# Editing an antibody Fv against a Mogibacterium YlxR domain-containing protein

Target sequence: MALNENREPMRRCIGCRSSHPKGEMFRFTCQGMEIHEDITGNDEGRGVYLCKSKSCIEYARKNRAFNRAYKRAIDDKCLSELLGKMLEKTRR

Starting Fv, numbered sequentially along each chain: VH: QVQLVQSGGEVKKPGASVKVSCKASGYTFDNPLISWVRQAPGQGLEWMGWINIVLGIVNYEQKFQGRVTMTTDTSTGTAYMELRSLTSDDTAVYYCAREHEGDDLALGPSGLGVWGQGTTVTVSS VL: DIQLTQSPDSLAVSLGERATINCKSSQSLYDSEDKVNYLAWYQQKPGQPPKLLIYWASTRASGVPDRFSGSGSGTDFTLTISSLQAEDVAVYYCQQAFTDPFTFGGGTKVDIK

A model of the two together, with the target as the first chain:
Amino acid sequence: MALNENREPMRRCIGCRSSHPKGEMFRFTCQGMEIHEDITGNDEGRGVYLCKSKSCIEYARKNRAFNRAYKRAIDDKCLSELLGKMLEKTRR
Amino acid sequence: QVQLVQSGGEVKKPGASVKVSCKASGYTFDNPLISWVRQAPGQGLEWMGWINIVLGIVNYEQKFQGRVTMTTDTSTGTAYMELRSLTSDDTAVYYCAREHEGDDLALGPSGLGVWGQGTTVTVSS
Amino acid sequence: DIQLTQSPDSLAVSLGERATINCKSSQSLYDSEDKVNYLAWYQQKPGQPPKLLIYWASTRASGVPDRFSGSGSGTDFTLTISSLQAEDVAVYYCQQAFTDPFTFGGGTKVDIK
Repeated sequence: MALNENREPMRRCIGCRSSHPKGEMFRFTCQGMEIHEDITGNDEGRGVYLCKSKSCIEYARKNRAFNRAYKRAIDDKCLSELLGKMLEKTRR
Repeated sequence: QVQLVQSGGEVKKPGASVKVSCKASGYTFDNPLISWVRQAPGQGLEWMGWINIVLGIVNYEQKFQGRVTMTTDTSTGTAYMELRSLTSDDTAVYYCAREHEGDDLALGPSGLGVWGQGTTVTVSS
Repeated sequence: DIQLTQSPDSLAVSLGERATINCKSSQSLYDSEDKVNYLAWYQQKPGQPPKLLIYWASTRASGVPDRFSGSGSGTDFTLTISSLQAEDVAVYYCQQAFTDPFTFGGGTKVDIK
């Protein structure tokens, strides 16, 4: 059954800074110094969003986008592993 | 700091195309979107779409899909908007604008904080 | 698409008095994750581009006098000019920044009476 639902909100990708519907992007949440992908969209708290593209992931890395968005120290190993996984997901 | 300077006004015949330029000075990589908004004489504001001037990614309002092309020259920081198959209904002032850079990079759009001076396009036979 | 309806279409207010402009959205502009209403207000004087006054419903843009304030949530929003000045004669527009296309309201003309 199709519902006549309201349009979902736009967020700016922290990599390329373009505005896109939340559902078109990866969502991340932060706990302590660790960033995690929110695959289901169910994590509590304010998410940070990133386009599903190699260029956006690379821009986010180069510009320290997660650190700037959360305004805190982020575990470098955790972030490096996360971005590596995100790049694999965008490989085509 | 950031300024948007647009090309001069143009008079066009129906069926022609127009290409308006918008040069950004004081550009920052954190705020790469240029929106295009037009205003017909005595009328309100109409959002046409945006272009990411770093990546060339576009987002067009459905009404203009197929008639509008937005491009960028990254070497000069210039955005272009071309509108084809002009009719008298396209007579308007065309503005480029950039988002205001809000306090929180994780939030959504914060409105259009920097505007070009406008380019008057008159379509008449 | 999200429709924005402004009221009134025009108003005349005596110098130093309060001007109140309403904007009603066809859909809530509140994002509960962000706790932000994505609504902006602009001022436009004849022959000039629009000027951003308020964003995120209630945040005043840099350089905007504090007599301008925004309030409201969900579908109902208000721009208030607490003490109208001569330079405030203009057309005022709301715009939603919740989702594309980023539509504008029809405008409200403010004059001095």

All structures and binding outcomes here were computed by a prediction model, not measured.

## Trial 1: H:P109T + L:T99Y

In the binder (H: heavy, L: light; target residues are unprefixed), H:Pro109 grazed Met10, Arg12 and Ser19, while L:Thr99 lay against Arg7 and hydrogen-bonded to the Glu8 backbone. The predictions suggested that this variant bound less avidly. Tyrosine rested on Glu8 and Pro9 without that bond, and L:Gln27 lost its contacts, so the ring may have crowded this loop.

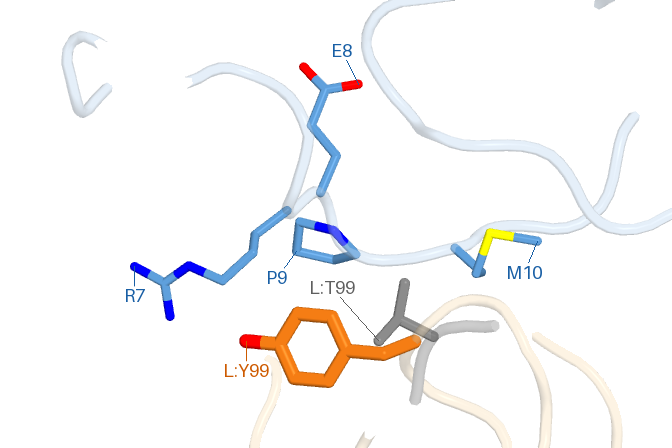
L:T99Y beside Arg7, Glu8, Pro9 and Met10, with the old side chain gray, the new one orange and the target blue. Here and below, any dashes link polar atoms that lie close in one sampled model; the description keeps to bonds found in a majority of the models.

## Trial 2: H:D30T + L:F98Y + L:T99S

H:Asp30 made a salt bridge with Arg68 and backbone hydrogen bonds to Arg12 and Arg17. L:Phe98 contacted Pro9 and Met10, and L:Thr99 held Arg7 and Glu8. Predicted binding underperformed the working design. Both light-chain replacements kept their contacts, but H:Thr30 had no stable partner, making it the likeliest cause.

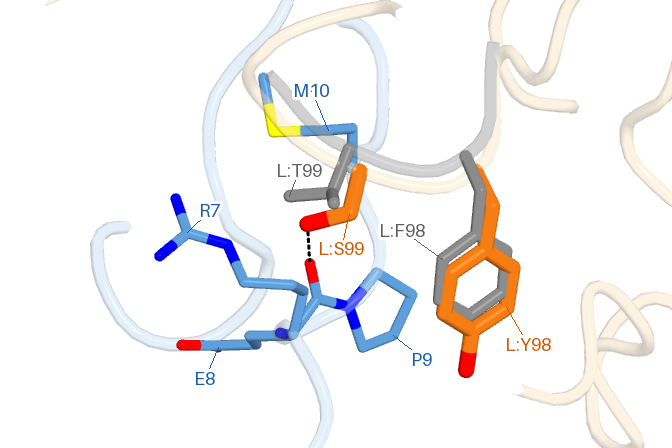
L:F98Y and L:T99S near Arg7, Glu8, Pro9 and Met10.

## Trial 3: H:W50F + L:F98L

H:Trp50 covered Ser18 and Ser19, while L:Phe98 sat on Pro9 and shared a backbone hydrogen bond with Met10. As modeled, the pair appeared to impair binding. H:Phe50 reached only Ser18, and L:Leu98 left Pro9 and Met10 altogether. The smaller side chains probably covered too little surface.

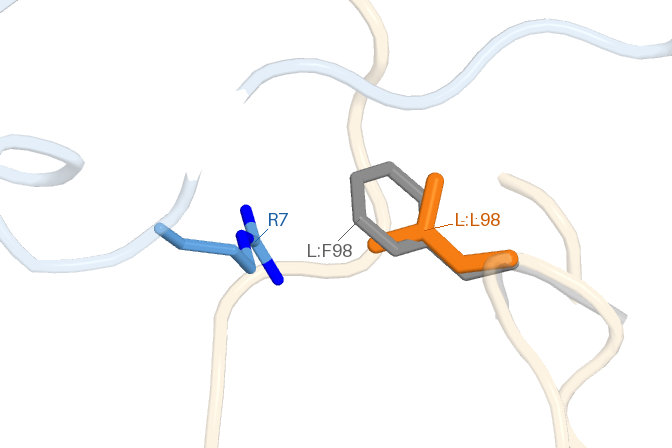
L:F98L with Arg7, the old binder overlaid on the new pose.

## Trial 4: H:L107Y + L:Q27E + L:D34L

H:Leu107 brushed Arg11 and Arg12, L:Gln27 contacted Asn6 and the Arg7 backbone, and L:Asp34 paired with Arg11. The predicted consequence was weakened binding. L:Glu27 gained a salt bridge to Arg7, but L:Leu34 could only lean on Arg11, and H:Tyr107 merely skimmed Arg12. Two heavy-chain hydrogen bonds to Arg17 also vanished, so the losses perhaps outweighed the new charge pair.

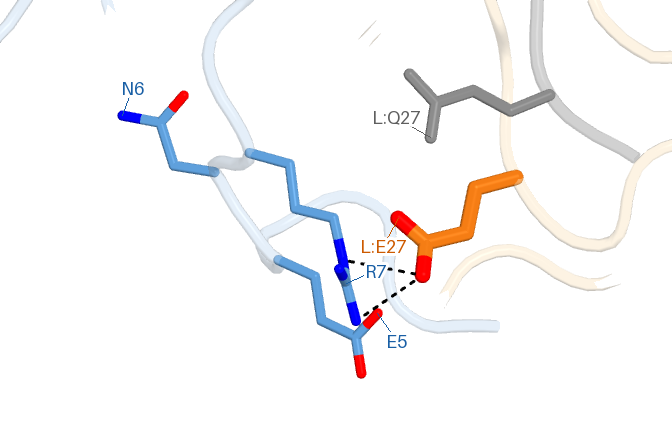
L:Q27E alongside Glu5, Asn6 and Arg7.

## Trial 5: H:N31E + H:L107E

H:Asn31 made slight contact with Arg12, as H:Leu107 did with Arg11 and Arg12. In the model, these edits appeared to compromise binding. H:Glu31 formed a salt bridge with Arg12 and H:Glu107 lay against Arg46, but L:Glu33 lost its bridge to Arg11. Extra acids may have disturbed existing pairings on this basic surface.

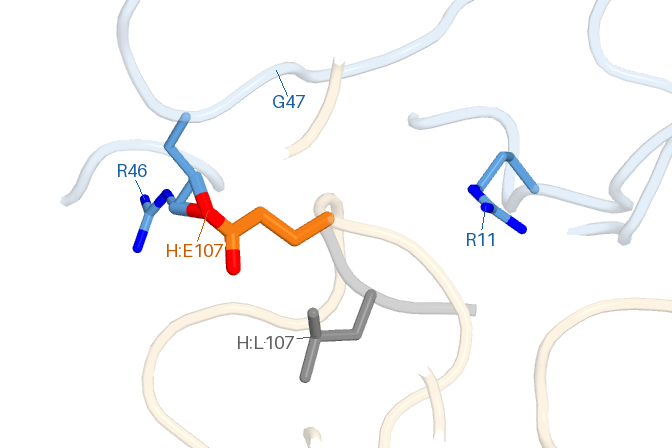
H:L107E near Arg11, Arg46 and Gly47.

## Trial 6: H:N52R + L:Q27D

H:Asn52 hydrogen-bonded to Ser18 and the Cys16 backbone, and L:Gln27 held Asn6 and Arg7. The computed verdict was a loss. H:Arg52 reached to His20 instead, its neighbors slipped off Ser18 and Cys16, and L:Asp27 hardly met Arg7. Arginine was probably too long to replace the compact amide.

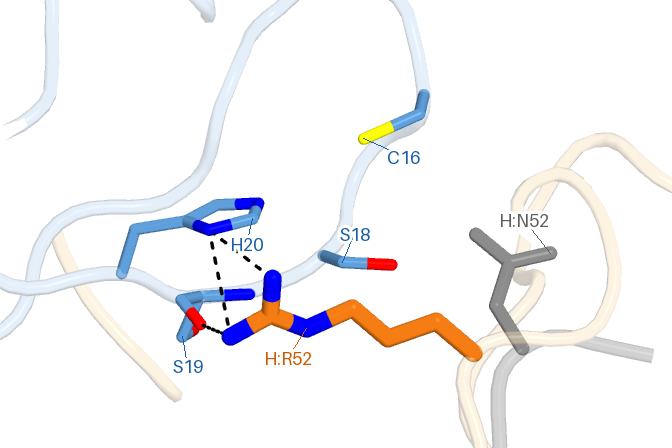
H:N52R with Cys16, Ser18, Ser19 and His20.

## Trial 7: H:V54I + L:Q27S + L:E33G

H:Val54 grazed Tyr59, and L:Gln27 contacted Asn6 and Arg7. L:Glu33 bridged Arg11, Lys22 and Arg27 and hydrogen-bonded to Tyr49 and the Gly47 backbone. With these edits, the binder was expected to bind far less avidly. No reliable pose emerged. Removing the carboxylate from that basic cluster was the obvious suspect, though it was not tested alone.

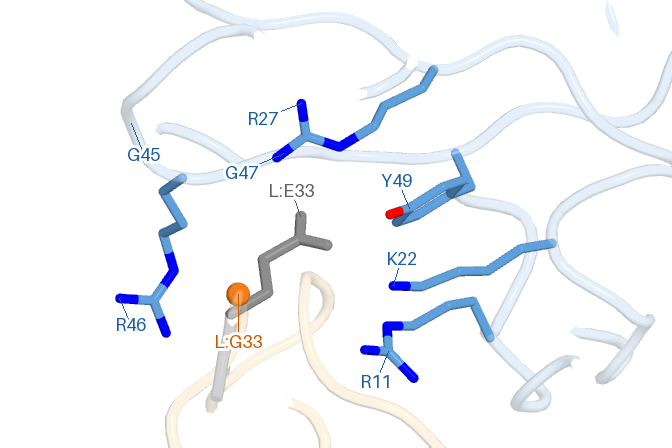
L:E33G and the site around Arg11, Lys22, Arg27, Gly47 and Tyr49.

## Trial 8: H:L55F + L:T99S

H:Leu55 rested on Cys16 and Tyr59, and L:Thr99 on Arg7, with a hydrogen bond to the Glu8 backbone. Predicted binding outperformed the working design, and both edits were carried forward. Both replacements kept their partners, while L:Ile2 gained contact with Arg7 and L:Asp100 lost its salt bridge there. Phenylalanine may have covered Cys16 and Tyr59 better, but the contacts did not settle which edit helped.

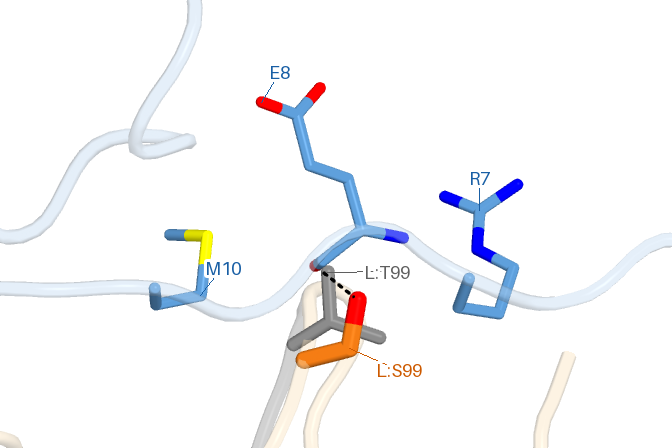
L:T99S beside Arg7, Glu8 and Met10.

## Trial 9: H:P32Q + H:G102L

H:Pro32 lay against Arg17, while H:Gly102 had no consistent partner. The modeled pair appeared to impair binding severely. H:Gln32 disengaged, H:Leu102 only brushed Arg17, and neighboring contacts rearranged. Proline restricts a backbone and glycine frees it, so either replacement could have reshaped its loop.

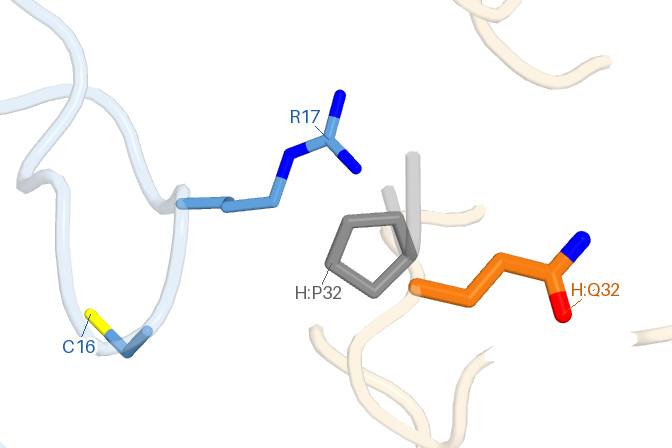
H:P32Q near Cys16 and Arg17.

## Trial 10: H:L105P

H:Leu105 leaned on Arg17 and Arg68, and its backbone hydrogen-bonded to Arg17. The predicted consequence was roughly preserved binding, and the edit was not kept. Proline retained the bond but gave up the packing, suggesting that the backbone mattered more here than the side chain.

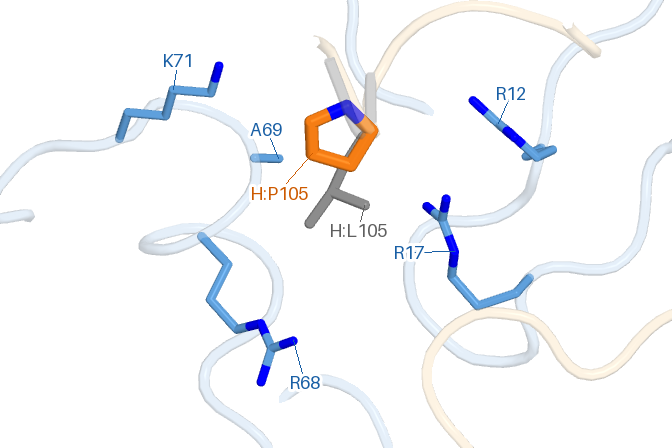
H:L105P among Arg12, Arg17, Arg68, Ala69 and Lys71.

## Trial 11: H:A106D

H:Ala106 contributed a backbone hydrogen bond to Arg11. In the model, this edit appeared to boost binding, and it joined the working design. Aspartate formed a salt bridge with Arg17 and nestled against Ala69, while the light chain gained bridges to Lys22 and Arg7. A short acid within reach of Arg17 apparently repaid the contacts lost by H:Asp103 and H:Leu105.

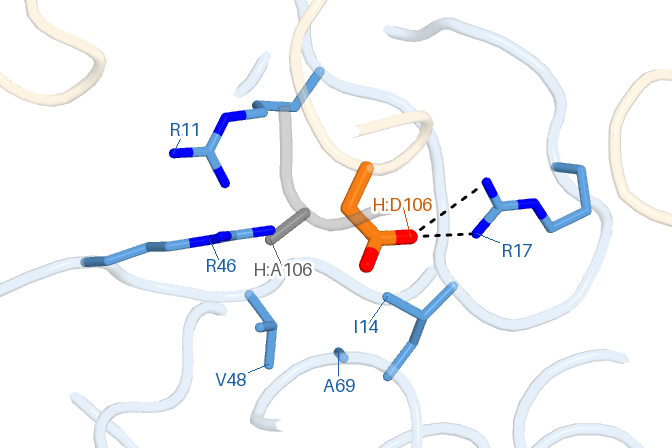
H:A106D with Arg11, Arg17, Arg46 and Ala69.

## Trial 12: H:P32R

H:Pro32 still sat against Arg17. The computed verdict on arginine here was a large loss. It placed a positive charge close to Arg12 and Arg17, and H:Asp106 lost its salt bridge to Arg17. Repulsion probably compounded the loss of proline's shape.

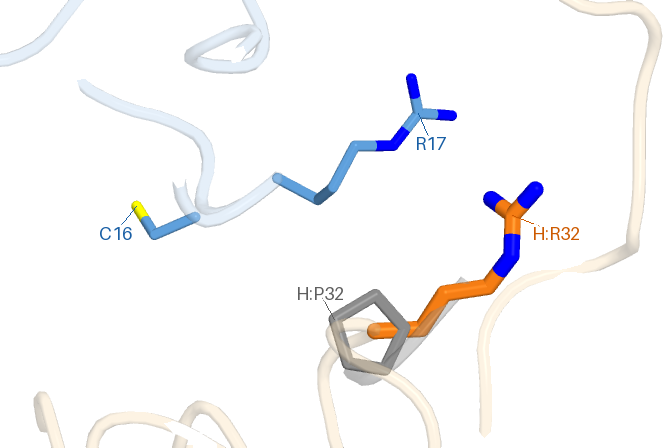
H:P32R beside Cys16 and Arg17.

## Trial 13: H:P32E

The same proline on Arg17 became glutamate. With this edit, the binder was predicted to bind much less avidly. Glutamate found no lasting contact, and H:Asp30, H:Leu105 and H:Asp106 all lost interactions with Arg17. Neutral, positive and negative replacements had now fared badly, pointing to proline's compact, rigid ring rather than charge.

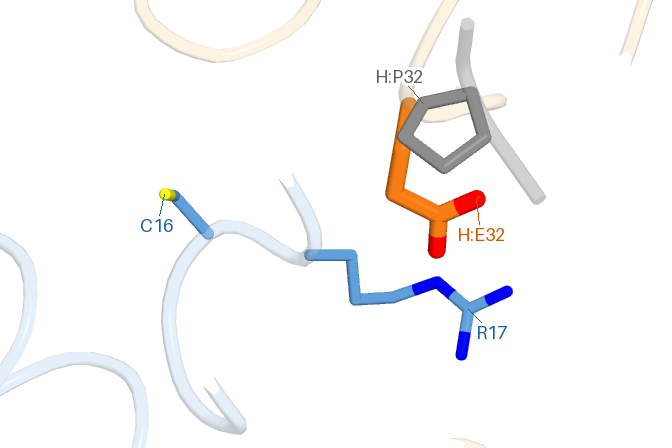
H:P32E next to Cys16 and Arg17.

## Trial 14: H:L33T + H:L105P + L:D100Y

H:Leu33 rested on Ser18, and the H:Leu105 backbone bonded to Arg12 and Arg17. L:Asp100 touched Met10 and held Arg7 through a salt bridge and a backbone hydrogen bond. Predicted binding surpassed the working design, and all three edits were kept.

H:Thr33 hydrogen-bonded to Ser18, and H:Pro105 preserved both backbone bonds. L:Tyr100 gave up the salt bridge but kept the other contacts, adding packing on Ser19 and a hydrogen bond to its backbone. Since H:L105P alone had been about neutral, the new bonds to the serines were the likelier source of the gain. Nearby, H:Asp30 lost its bond to Arg17.

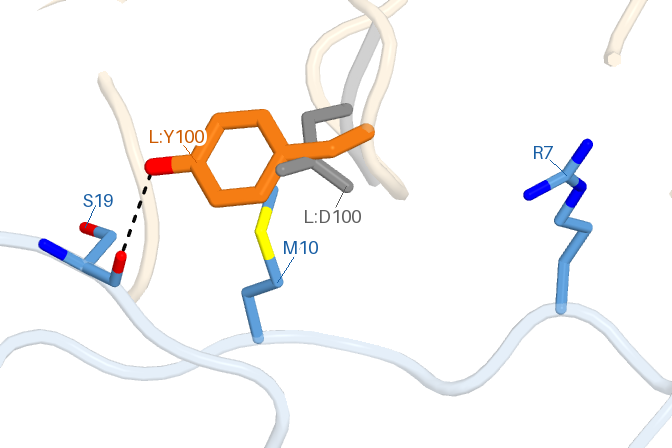
L:D100Y with Arg7, Met10 and Ser19.

## Trial 15: H:D30T + H:H100Y + L:F98Y

H:Asp30 now only skimmed Arg17 and Arg68, H:His100 grazed Arg12, and L:Phe98 lay on Pro9. The modeled edits appeared to leave binding about unaffected and were not adopted. The heavy-chain replacements stayed peripheral, and L:Tyr98 still covered Pro9, so either aromatic ring seemed adequate there.

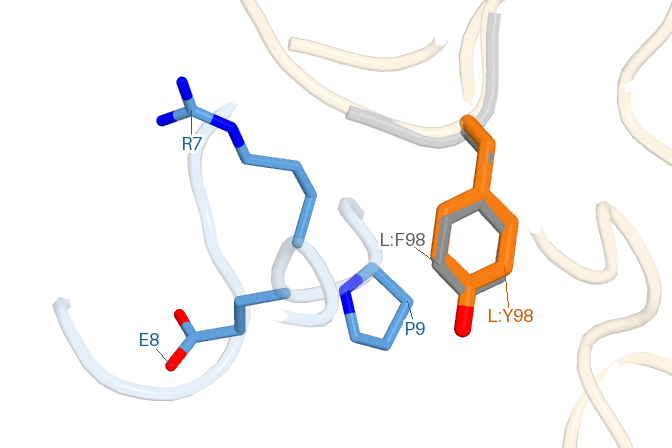
L:F98Y near Arg7, Glu8 and Pro9.

## Trial 16: H:E99K + H:L107F + L:D34R

H:Glu99 paired with Arg12, and L:Asp34 with Arg11 and Lys22. H:Leu107 lay on Arg11 and shared a backbone hydrogen bond with Arg12. The predicted consequence was weaker binding. H:Lys99 and L:Arg34 faced like charges at Arg12 and Arg11, while H:Phe107 disengaged and H:Pro105 lost its bonds. Turning attraction into repulsion probably hurt, though the phenylalanine may have contributed.

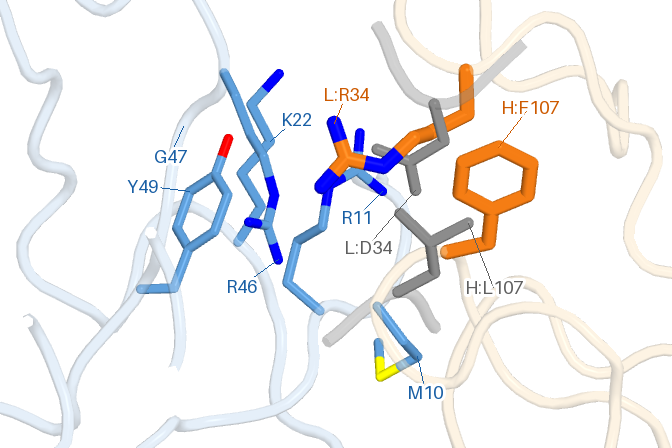
L:D34R and H:L107F around Met10, Arg11, Lys22 and Arg46.

## Trial 17: H:D30T

H:Asp30 had only marginal contact with Arg17 and Arg68. In the model, the edit appeared about neutral, and it was not kept. Threonine just brushed Arg17. Unlike in trial 2, the aspartate had no salt bridge to lose, suggesting that its value depended on the surrounding design.

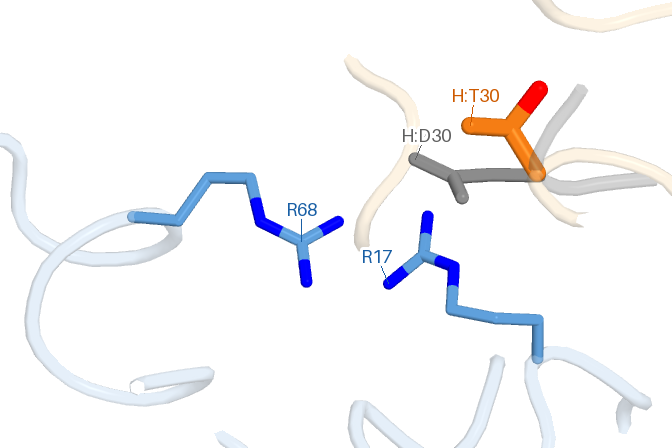
H:D30T beside Arg17 and Arg68.

## The final design

The best design came from trial 14 and carried H:L33T + H:L55F + H:L105P + H:A106D + L:T99S + L:D100Y. Its predicted binding was far better than the starting Fv's, with a confidently modeled interface.

Final sequence: VH: QVQLVQSGGEVKKPGASVKVSCKASGYTFDNPTISWVRQAPGQGLEWMGWINIVFGIVNYEQKFQGRVTMTTDTSTGTAYMELRSLTSDDTAVYYCAREHEGDDPDLGPSGLGVWGQGTTVTVSS VL: DIQLTQSPDSLAVSLGERATINCKSSQSLYDSEDKVNYLAWYQQKPGQPPKLLIYWASTRASGVPDRFSGSGSGTDFTLTISSLQAEDVAVYYCQQAFSYPFTFGGGTKVDIK

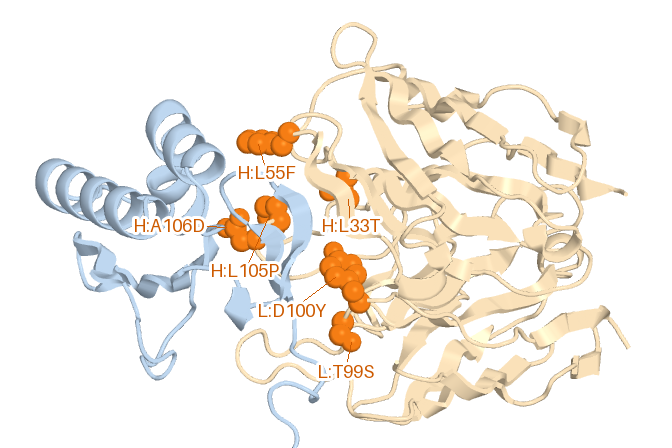
The final complex, with the target pale blue, the binder pale orange and side chains changed from the start as orange spheres.

## What the predictions favored for this target

The predictions favored acids placed directly opposite the target's basic residues. L:Glu33 and L:Asp34 faced Arg11 and Lys22, with the glutamate also reaching Arg27. H:Glu99 met Arg12, H:Asp104 met Arg46, and H:Asp106 bridged Arg17 and Arg46. The backbone at H:105 and H:107 added hydrogen bonds.

Elsewhere, shape counted. The preferred set had proline at H:32 against Arg17, compact hydrogen-bonding side chains at H:33 and H:52 for Ser18, and a small hydroxyl at L:99 beside Arg7. Aromatics covered the rest: H:Trp50 on Ser18 and His20, H:Phe55 on Cys16 and Tyr59, L:Phe98 on Pro9, and L:Tyr100 on Met10 and Ser19. Most of these preferences came from combined edits, so they were less certain than those for H:Asp106 and H:Pro32.

The predictions argued against replacing H:Pro32, stripping the acid from L:33, shrinking the aromatics, or putting positive charges beside Arg11, Arg12 and Arg17. They also discouraged adding acids indiscriminately, since a new salt bridge could come at the expense of existing contacts.